A tryptophan in one of the target's strands lines the pocket where a small binder tucks its tail. The target is an ASCH domain-containing protein from Vagococcus salmoninarum, and the binder is a 70-residue miniprotein. Every structure and binding effect we will look at is computed, and none is measured.

Here is the target: MKLLKIGGKTMTYFSEIVAFGSSESEQTHLAQLVLQGDKIATSSLAELYPLRQLPLSKIGDIWQIQDGQQHVICYVQVTNVLEQPFGKIDSTFAIAEGDGSYANWYQIHETYYTKLLKKHGVTLTNQTPLICTWFTLIPDPSLSL

Here is the starting binder: MEVITLSLEEAARIFSAYRRRVKNPALRAAIDRFMAWLRLPDGDLDIDPELASAVSRALDDYLGRIIPHH

Modelled complex:
């Protein structure tokens, strides 16, 4: 929950919105995998959190999942967070991310992270730290308040 | 509780830019209602999920506070 003041007006708003992936079709696909129970984890670059002045996700955090056209698809709650080097990701995590296999996970994430790191002049290596975040589907939290 | 303060000019700039990128008709309409509300000297705004989503996403993008997830 955040507070926004504009001129003399004030409002509150919900702030944890996640759209997985890059392209609109990819984001829509990945959101559907979450809704279907096939995607129960995600990864992100550990270095971006301090660079963007954001805390790591923590157990109990609630995320609103959107598709590539900003439709709300579902809500999830974070169940685990840990840091792992890129080179130590295994097939169990690749399946949890919804990628079906380590080979497919590697092809997608090598490209994805190389592009993101290039913006900062950094090369992806097997030592590059990732934040691995697991989550589970929950009912819309506004319905249970 | 985090507090973000914007001028009317900053808000107009931020939310207009975000609206140009949005394809969701309900979200575009929510942004239009929000922009109209900002211009009124008085008036209430009904905060709905589309508006909450629009405000949240636009601010995070402006502040560079989005973590890419795959």
């Amino acid at each position: 929950m955040k507070l926004l003041k504009i001129g003399g007006k004030t409002m509150t708003y919900f702030s944890e919105i996640v759209a997985f992936g890059s392209s609109e079709s990819e984001q829509t696909h990945l959101a559907q995998l979450v809704l279907q129970g096939d995607k129960i984890a995600t990864s992100s670059l550990a270095e971006l959190y301090p660079l963007r002045q954001l805390p790591l996700s923590k157990i109990g955090d609630i995320w609103q999942i959107q598709d590539g056209q900003q439709h709300v698809i579902c809500y999830v709650q974070v169940t685990n967070v840990l840091e792992q080097p890129f080179g130590k990701i295994d097939s169990t995590f690749a399946i949890a991310e919804g990628d079906g296999s380590y080979a497919n996970w590697y092809q997608i994430h090598e490209t994805y992270y190389t592009k993101l790191l290039k913006k900062h002049g950094v090369t992806l290596t097997n030592q590059t730290p990732l934040i691995c975040t697991w989550f589970t589907l929950i009912p819309d939290p506004s319905l249970s308040l | 509780m985090e507090v973000i303060t914007l001028s009317l000019e900053e808000a107009a700039r931020i939310f207009s830019a975000y609206r140009r990128r949005v394809k969701n008709p309900a979200l575009r309409a929510a942004i239009d209602r929000f922009m109209a509300w900002l211009r009124l000297p008085d008036g209430d705004l009904d905060i709905d999920p589309e508006l909450a989503s629009a405000v949240s996403r636009a601010l995070d993008d402006y502040l560079g506070r989005i973590i890419p997830h795959h």

The binder's first strand pairs with the target's strand around L3 and K5, and its helices cover the target's I6, M11 and Y13. Its tail ends with H69 against that tryptophan, the target's W63, and H70 among the target's E26, H109 and Y112. Substitutions always refer to the binder, and each mutant is built on the best design so far and compared with it.

We begin in the tail, with I67→T + H69→W. I67 rests on the target's L48, Y49 and L54, while H69 fills the pocket by W63. The result is a large predicted loss. Threonine keeps only L54, and although tryptophan reaches more of the target, H70 loses its backbone pairing with the target's S43. A weakened hydrophobic contact or a crowded pocket could be responsible.

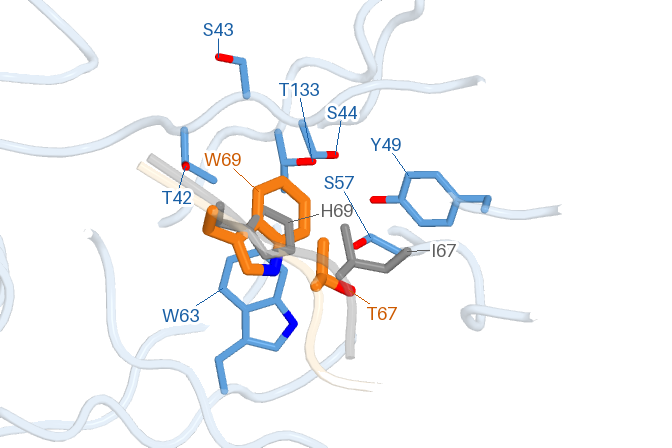
I67→T and H69→W near the target's Y49, S44 and W63, with old side chains gray, new ones orange and target residues blue. Here and below, any dashes link polar atoms that lie close in one sampled model; the text follows the consensus of the predictions, so the two can differ.

In L8→D + I67→V, the same isoleucine changes along with L8, which only grazes the target's I6 and G7. Predicted binding is essentially unchanged. Aspartate stays just as peripheral, and valine gives up the target's L54 but holds L48 and Y49, which may be the more useful contacts.

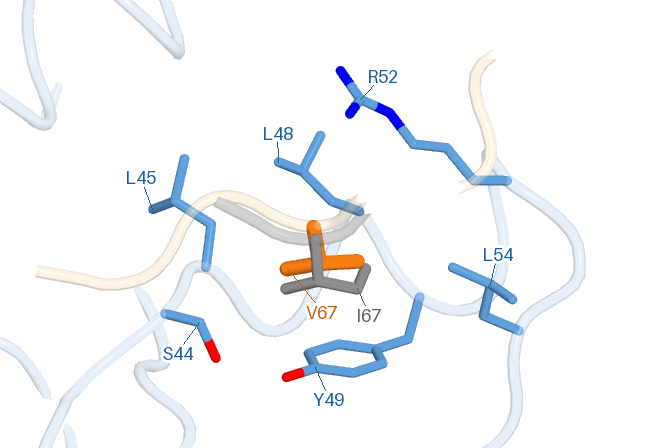
I67→V beside the target's L48, Y49 and L54.

H69→F + H70→R replaces both terminal histidines, the first lying by the target's W63 and the second hydrogen-bonding to its E26. This is a comparable predicted binder. Phenylalanine reproduces the contacts of H69. Arginine forms salt bridges with the target's E26 and D99, but nearness to its positive K39 and the lost S43 pairing may offset them.

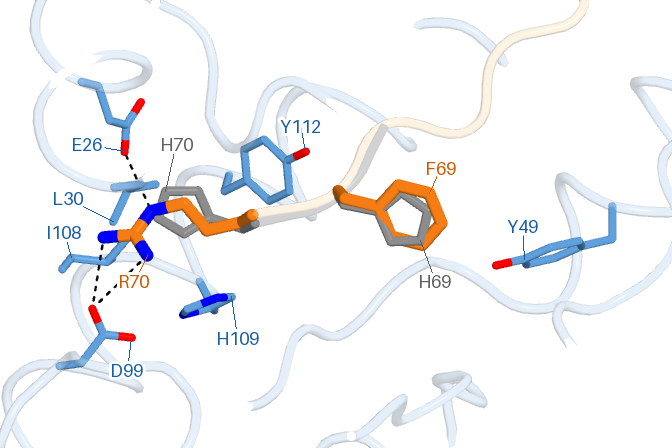
H69→F and H70→R, with the target's E26, D99, H109 and Y112.

Now take L27→R + I66→R. L27, in the second helix, leans on the target's Q70, and the backbone of I66 hydrogen-bonds to the target's R52. Predicted binding is stronger, and we carry both substitutions forward. R27 adds a hydrogen bond to the backbone of Q70, while R66 keeps the existing bond. The binder's Y18 also engages Q70, and its L8 settles onto the target's I6. A long hydrogen-bond donor plausibly suits the polar Q70 loop, though either arginine could contribute.

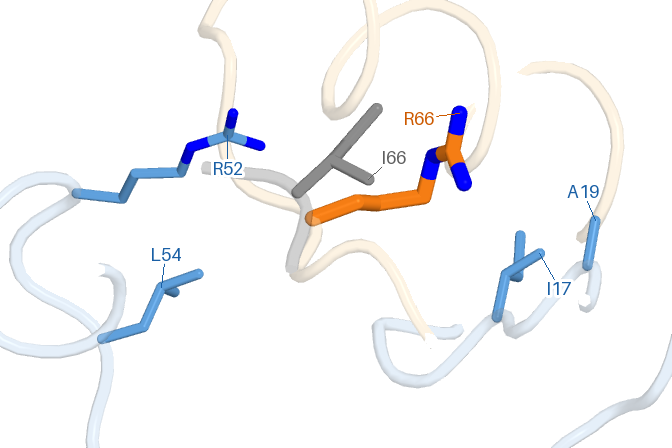
I66→R near the target's R52 and L54.

L8→S + R65→I removes that leucine from the target's I6. It also replaces an arginine that lies on the target's L54 and hydrogen-bonds to the Q53 backbone, close to the like-charged K2. The mutant is a much poorer predicted binder. Serine hardly reaches I6, and isoleucine keeps L54 without the hydrogen bond. Relieving the charge repulsion apparently does not make up for this.

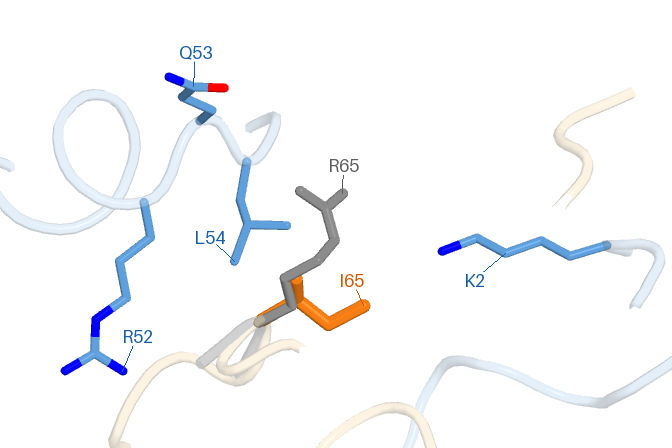
R65→I with the target's K2, Q53 and L54.

For A11→Q + P68→D, the alanine sits against the target's I6 and the proline against its L48, R52 and L116. Predicted binding holds level. Glutamine still meets I6, and aspartate makes a salt bridge with R52. The binder's L8 slips off I6, so gains and losses may cancel.

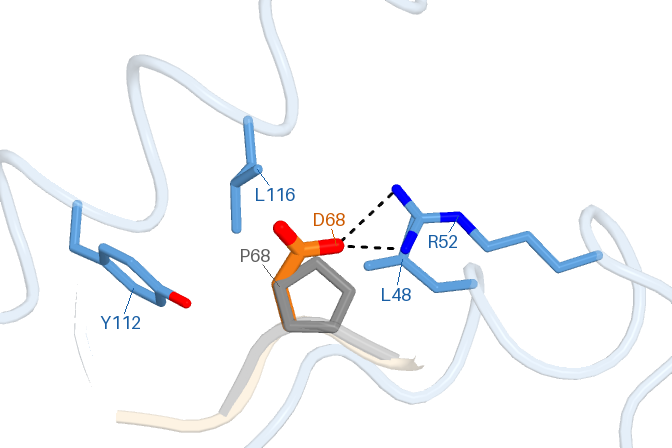
P68→D among the target's L48, R52 and L116.

Next comes L6→W + R57→N. L6, in the binder's strand, covers the target's L4 and I6, while R57, in the third helix, touches the target's I17, Q66 and Q70. Predicted binding is much weaker. The strand pairing survives, but neither position 6 nor L8 now lies on I6, and asparagine falls short of I17. The bulky ring may disturb a snug patch, although the shorter side chain could also be costly.

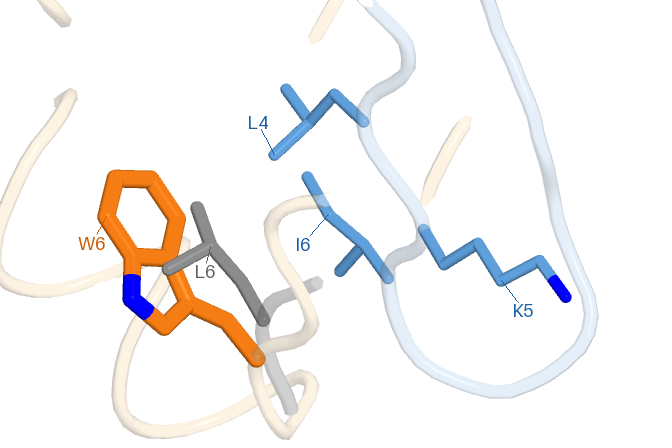
L6→W beside the target's L4, K5 and I6.

T5→S + W37→H changes a threonine that skims the target's K5 and a tryptophan that lies along its K9. There is no clear predicted gain or loss. Histidine still contacts K9, without the earlier backbone hydrogen bond, and serine remains marginal. These edge positions seem tolerant.

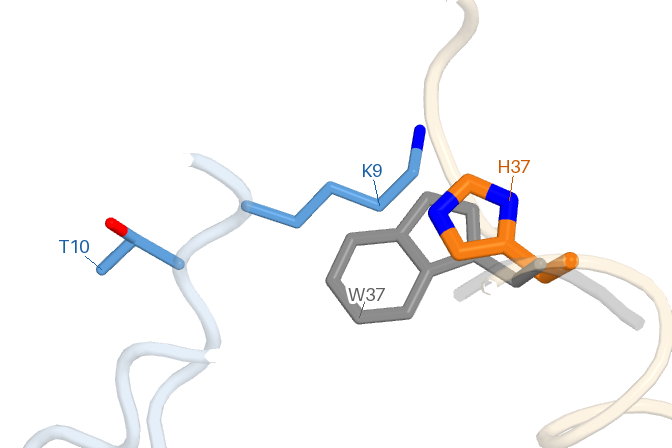
W37→H next to the target's K9 and T10.

Consider I4→W + Y18→T. I4 pairs with the target's strand and touches its L4 and Y13, and Y18 hydrogen-bonds to the target's Q70. Predicted binding stays about the same. Tryptophan preserves the pairing and trades the L4 contact for a hydrogen bond to Y13. Threonine lets go of Q70, but the binder's R27 bonds further to it, perhaps compensating.

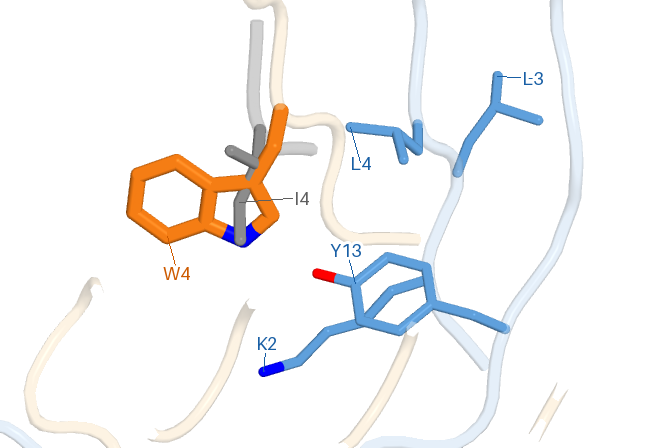
I4→W with the target's L3, L4 and Y13.

L8→A + F15→I alters two residues of the first helix, with L8 on the target's I6 and F15 just brushing its L4 and I6. We get a large predicted loss. Both new side chains make little or no contact, and the binder's L6 leaves I6 too. Aspartate at position 8 was tolerated before L8 had settled onto I6, so the leucine's value may depend on context, or F15 may be supporting the patch.

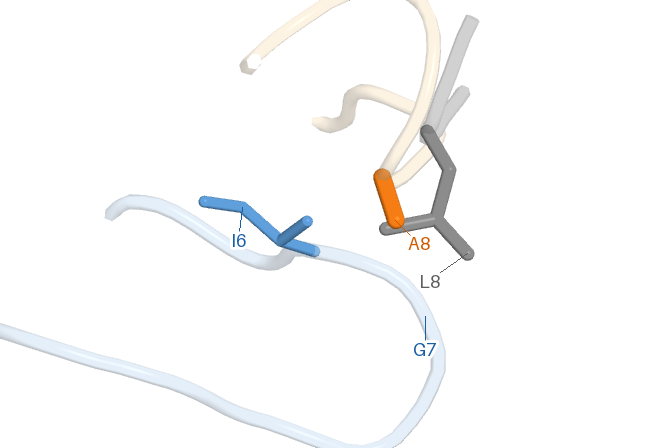
L8→A near the target's I6 and G7.

In N24→D + R65→F, both original side chains hydrogen-bond to the target's backbone, N24 at Q69 and R65 at Q53. This is a poorer predicted binder. Both bonds vanish, though phenylalanine still lies on the target's L54. Neither replacement can donate a side-chain hydrogen bond, which is a likely explanation.

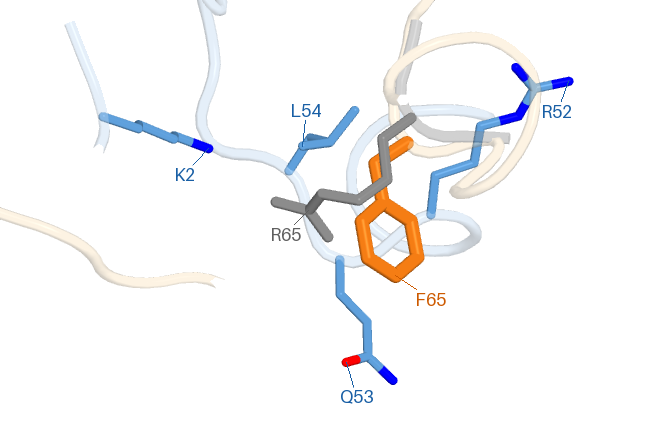
R65→F with the target's R52, Q53 and L54.

F15→I + I67→M returns to the phenylalanine at the fringe of the target's L4 and I6, and the isoleucine on its L48, Y49 and L54. Predicted binding is weaker. Methionine keeps those tail contacts, but I15 makes no lasting contact, and the binder's L6 and L8 both leave I6. This echo of the earlier F15→I mutant suggests that the ring holds its neighbours in place.

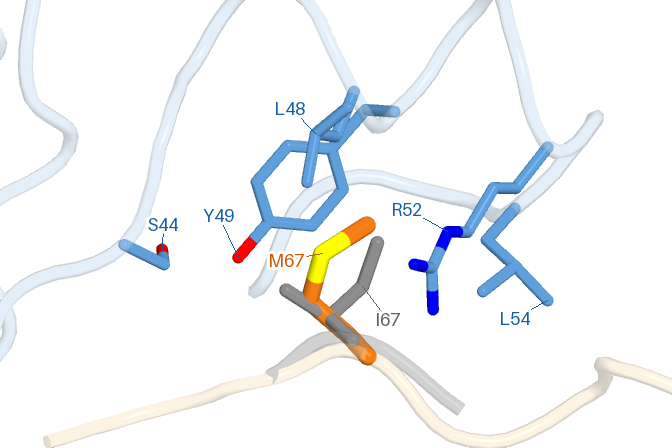
I67→M against the target's L48, Y49 and L54.

N24→I + R27→L replaces the donors to the backbone of the target's Q69 and Q70. The outcome is a predicted loss. Isoleucine rests on the target's Q70 and H71, while leucine scarcely reaches Q70. Nonpolar contact seems a poor exchange for hydrogen bonds on this loop.

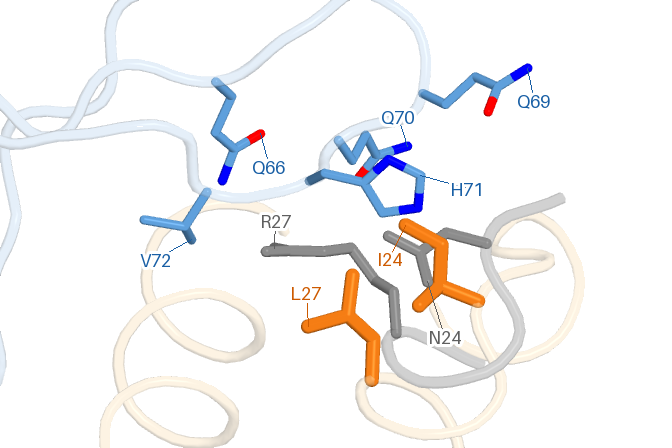
N24→I and R27→L by the target's Q69, Q70 and H71.

With I4→V + A52→L, we change the strand residue over the target's L4 and Y13, and an alanine that grazes the target's F14. The mutant is an equivalent predicted binder. Valine keeps the same contacts, and leucine adds packing on Y13 and F14. The contacts do not explain why this brings no benefit.

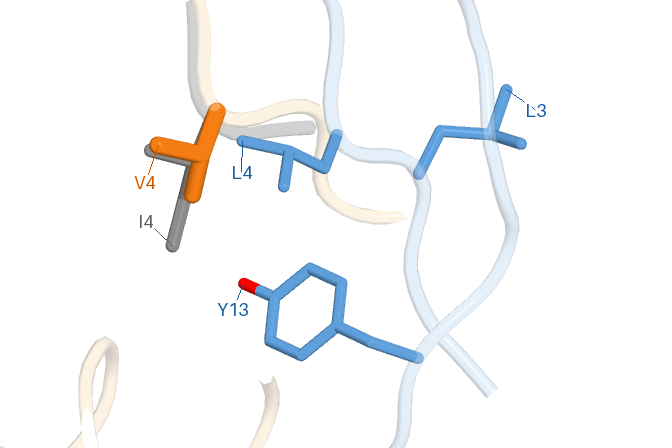
I4→V with the target's L3, L4 and Y13.

V55→G + L59→N changes the third helix, where V55 covers the target's M11 and L59 its L4 and Y13. Predicted binding is far weaker, and the complex is too uncertain for us to read new contacts. Glycine tends to destabilize helices and asparagine is polar, so both the helix and its hydrophobic face may suffer.

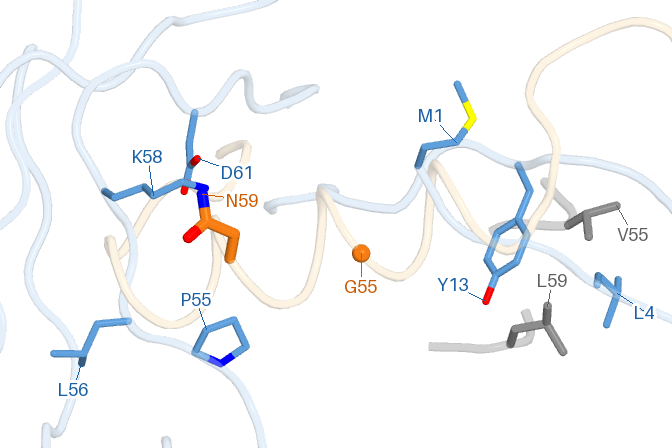
V55→G and L59→N laid onto the earlier design's pose, near the target's L4 and Y13.

In R27→T + L40→H, the arginine bonds to the backbone of the target's Q70, and the leucine's backbone bonds to the target's K9. A large predicted loss follows. Both bonds disappear, and the binder's Y18 also releases Q70. Threonine is probably too short to reach, though the break at K9 may matter as well.

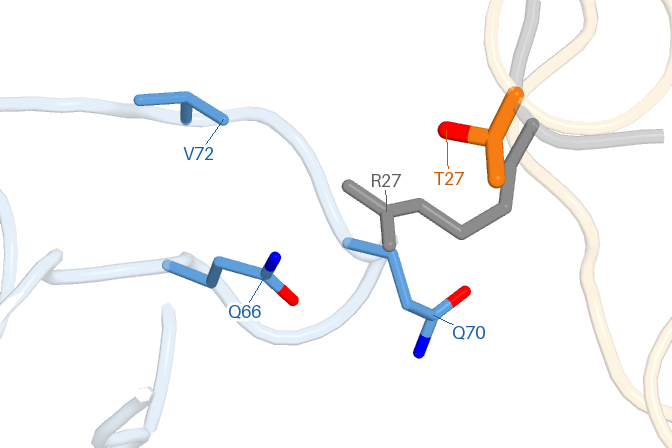
R27→T near the target's Q66, Q70 and V72.

R65→V + H70→R replaces the donor to the target's Q53 backbone and the histidine bonded to its E26. It is a poorer predicted binder. R70 again forms salt bridges with the target's E26 and D99, while valine keeps only the L54 contact. Since H70→R was tolerated in another combination, suspicion falls mainly on losing R65.

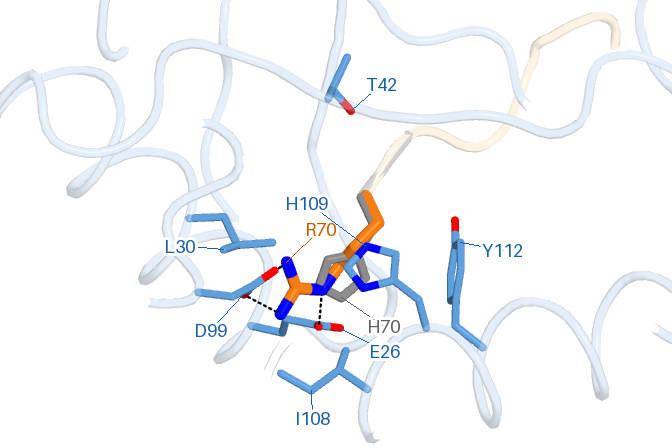
H70→R among the target's E26, D99 and Y112.

R27→L + G64→N changes the arginine at the target's Q70 and a glycine that hardly meets the target's R52. Predicted binding is weaker. Leucine touches Q70 without a hydrogen bond, and asparagine gains nothing at R52. As with the other replacements of R27, the missing bond is a plausible cause.

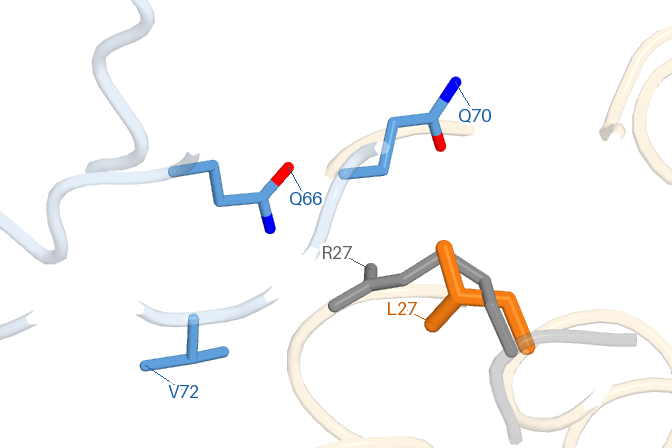
R27→L beside the target's Q66, Q70 and V72.

Now take S56→F + G64→D. S56, in the third helix, hydrogen-bonds to the backbone of the target's F14, and G64 sits at the edge of the target's R52. This is a better predicted binder, and both substitutions stay. Phenylalanine gives up that bond but spreads across the target's K2, L4, M11, T12 and Y13, while aspartate forms a salt bridge with R52. Broader packing and charge pairing could both help, and we cannot separate them.

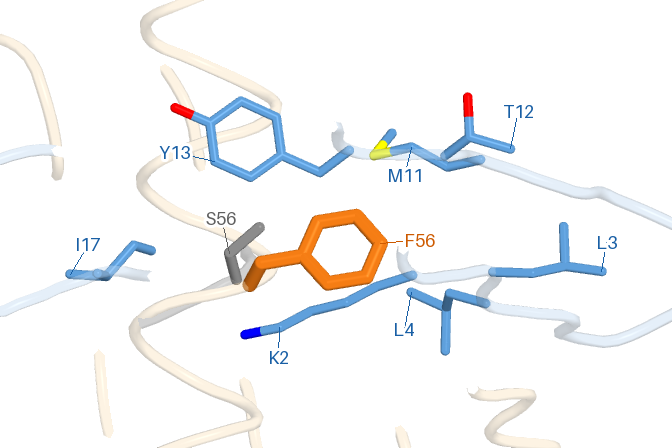
S56→F against the target's K2, L4, M11, T12 and Y13.

That mutant is the best design overall. It carries L27→R + I66→R + S56→F + G64→D, has a confidently modelled interface, and is a much better predicted binder than the start.

Here is its sequence: MEVITLSLEEAARIFSAYRRRVKNPARRAAIDRFMAWLRLPDGDLDIDPELASAVFRALDDYLDRRIPHH

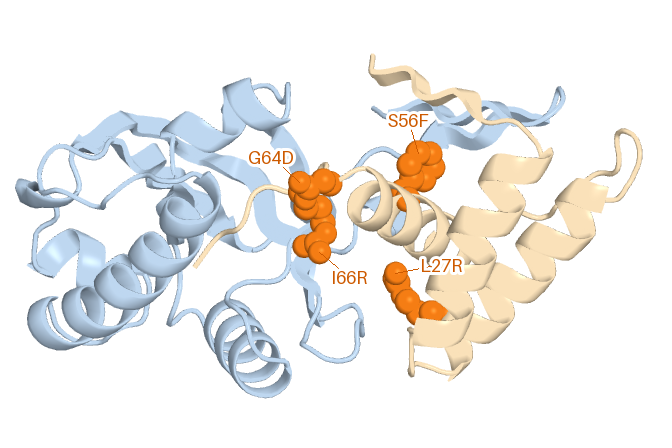
The whole final complex, with the target pale blue, the binder pale orange and side chains that differ from the start as orange spheres.

So what does this target want? Our evidence comes from paired substitutions, so single positions remain inferences. The predictions favor a strand paired with the target's L3 and K5, and hydrophobic cover for its L4, I6, M11 and Y13. The binder supplies that with L6, L8, V55, F56 and L59, probably supported by F15. They also favor hydrogen-bond donors at binder positions 24, 27 and 65, and an acidic residue at 64 facing the target's R52. In the tail, they favor a branched hydrophobic residue at 67, histidine or phenylalanine at 69, and histidine or arginine at 70 near the target's E26.

The predictions argue against shrinking the hydrophobic side chains over the target's I6, M11 and Y13, trading those donors for nonpolar residues, or forcing tryptophan into binder positions 6 and 69.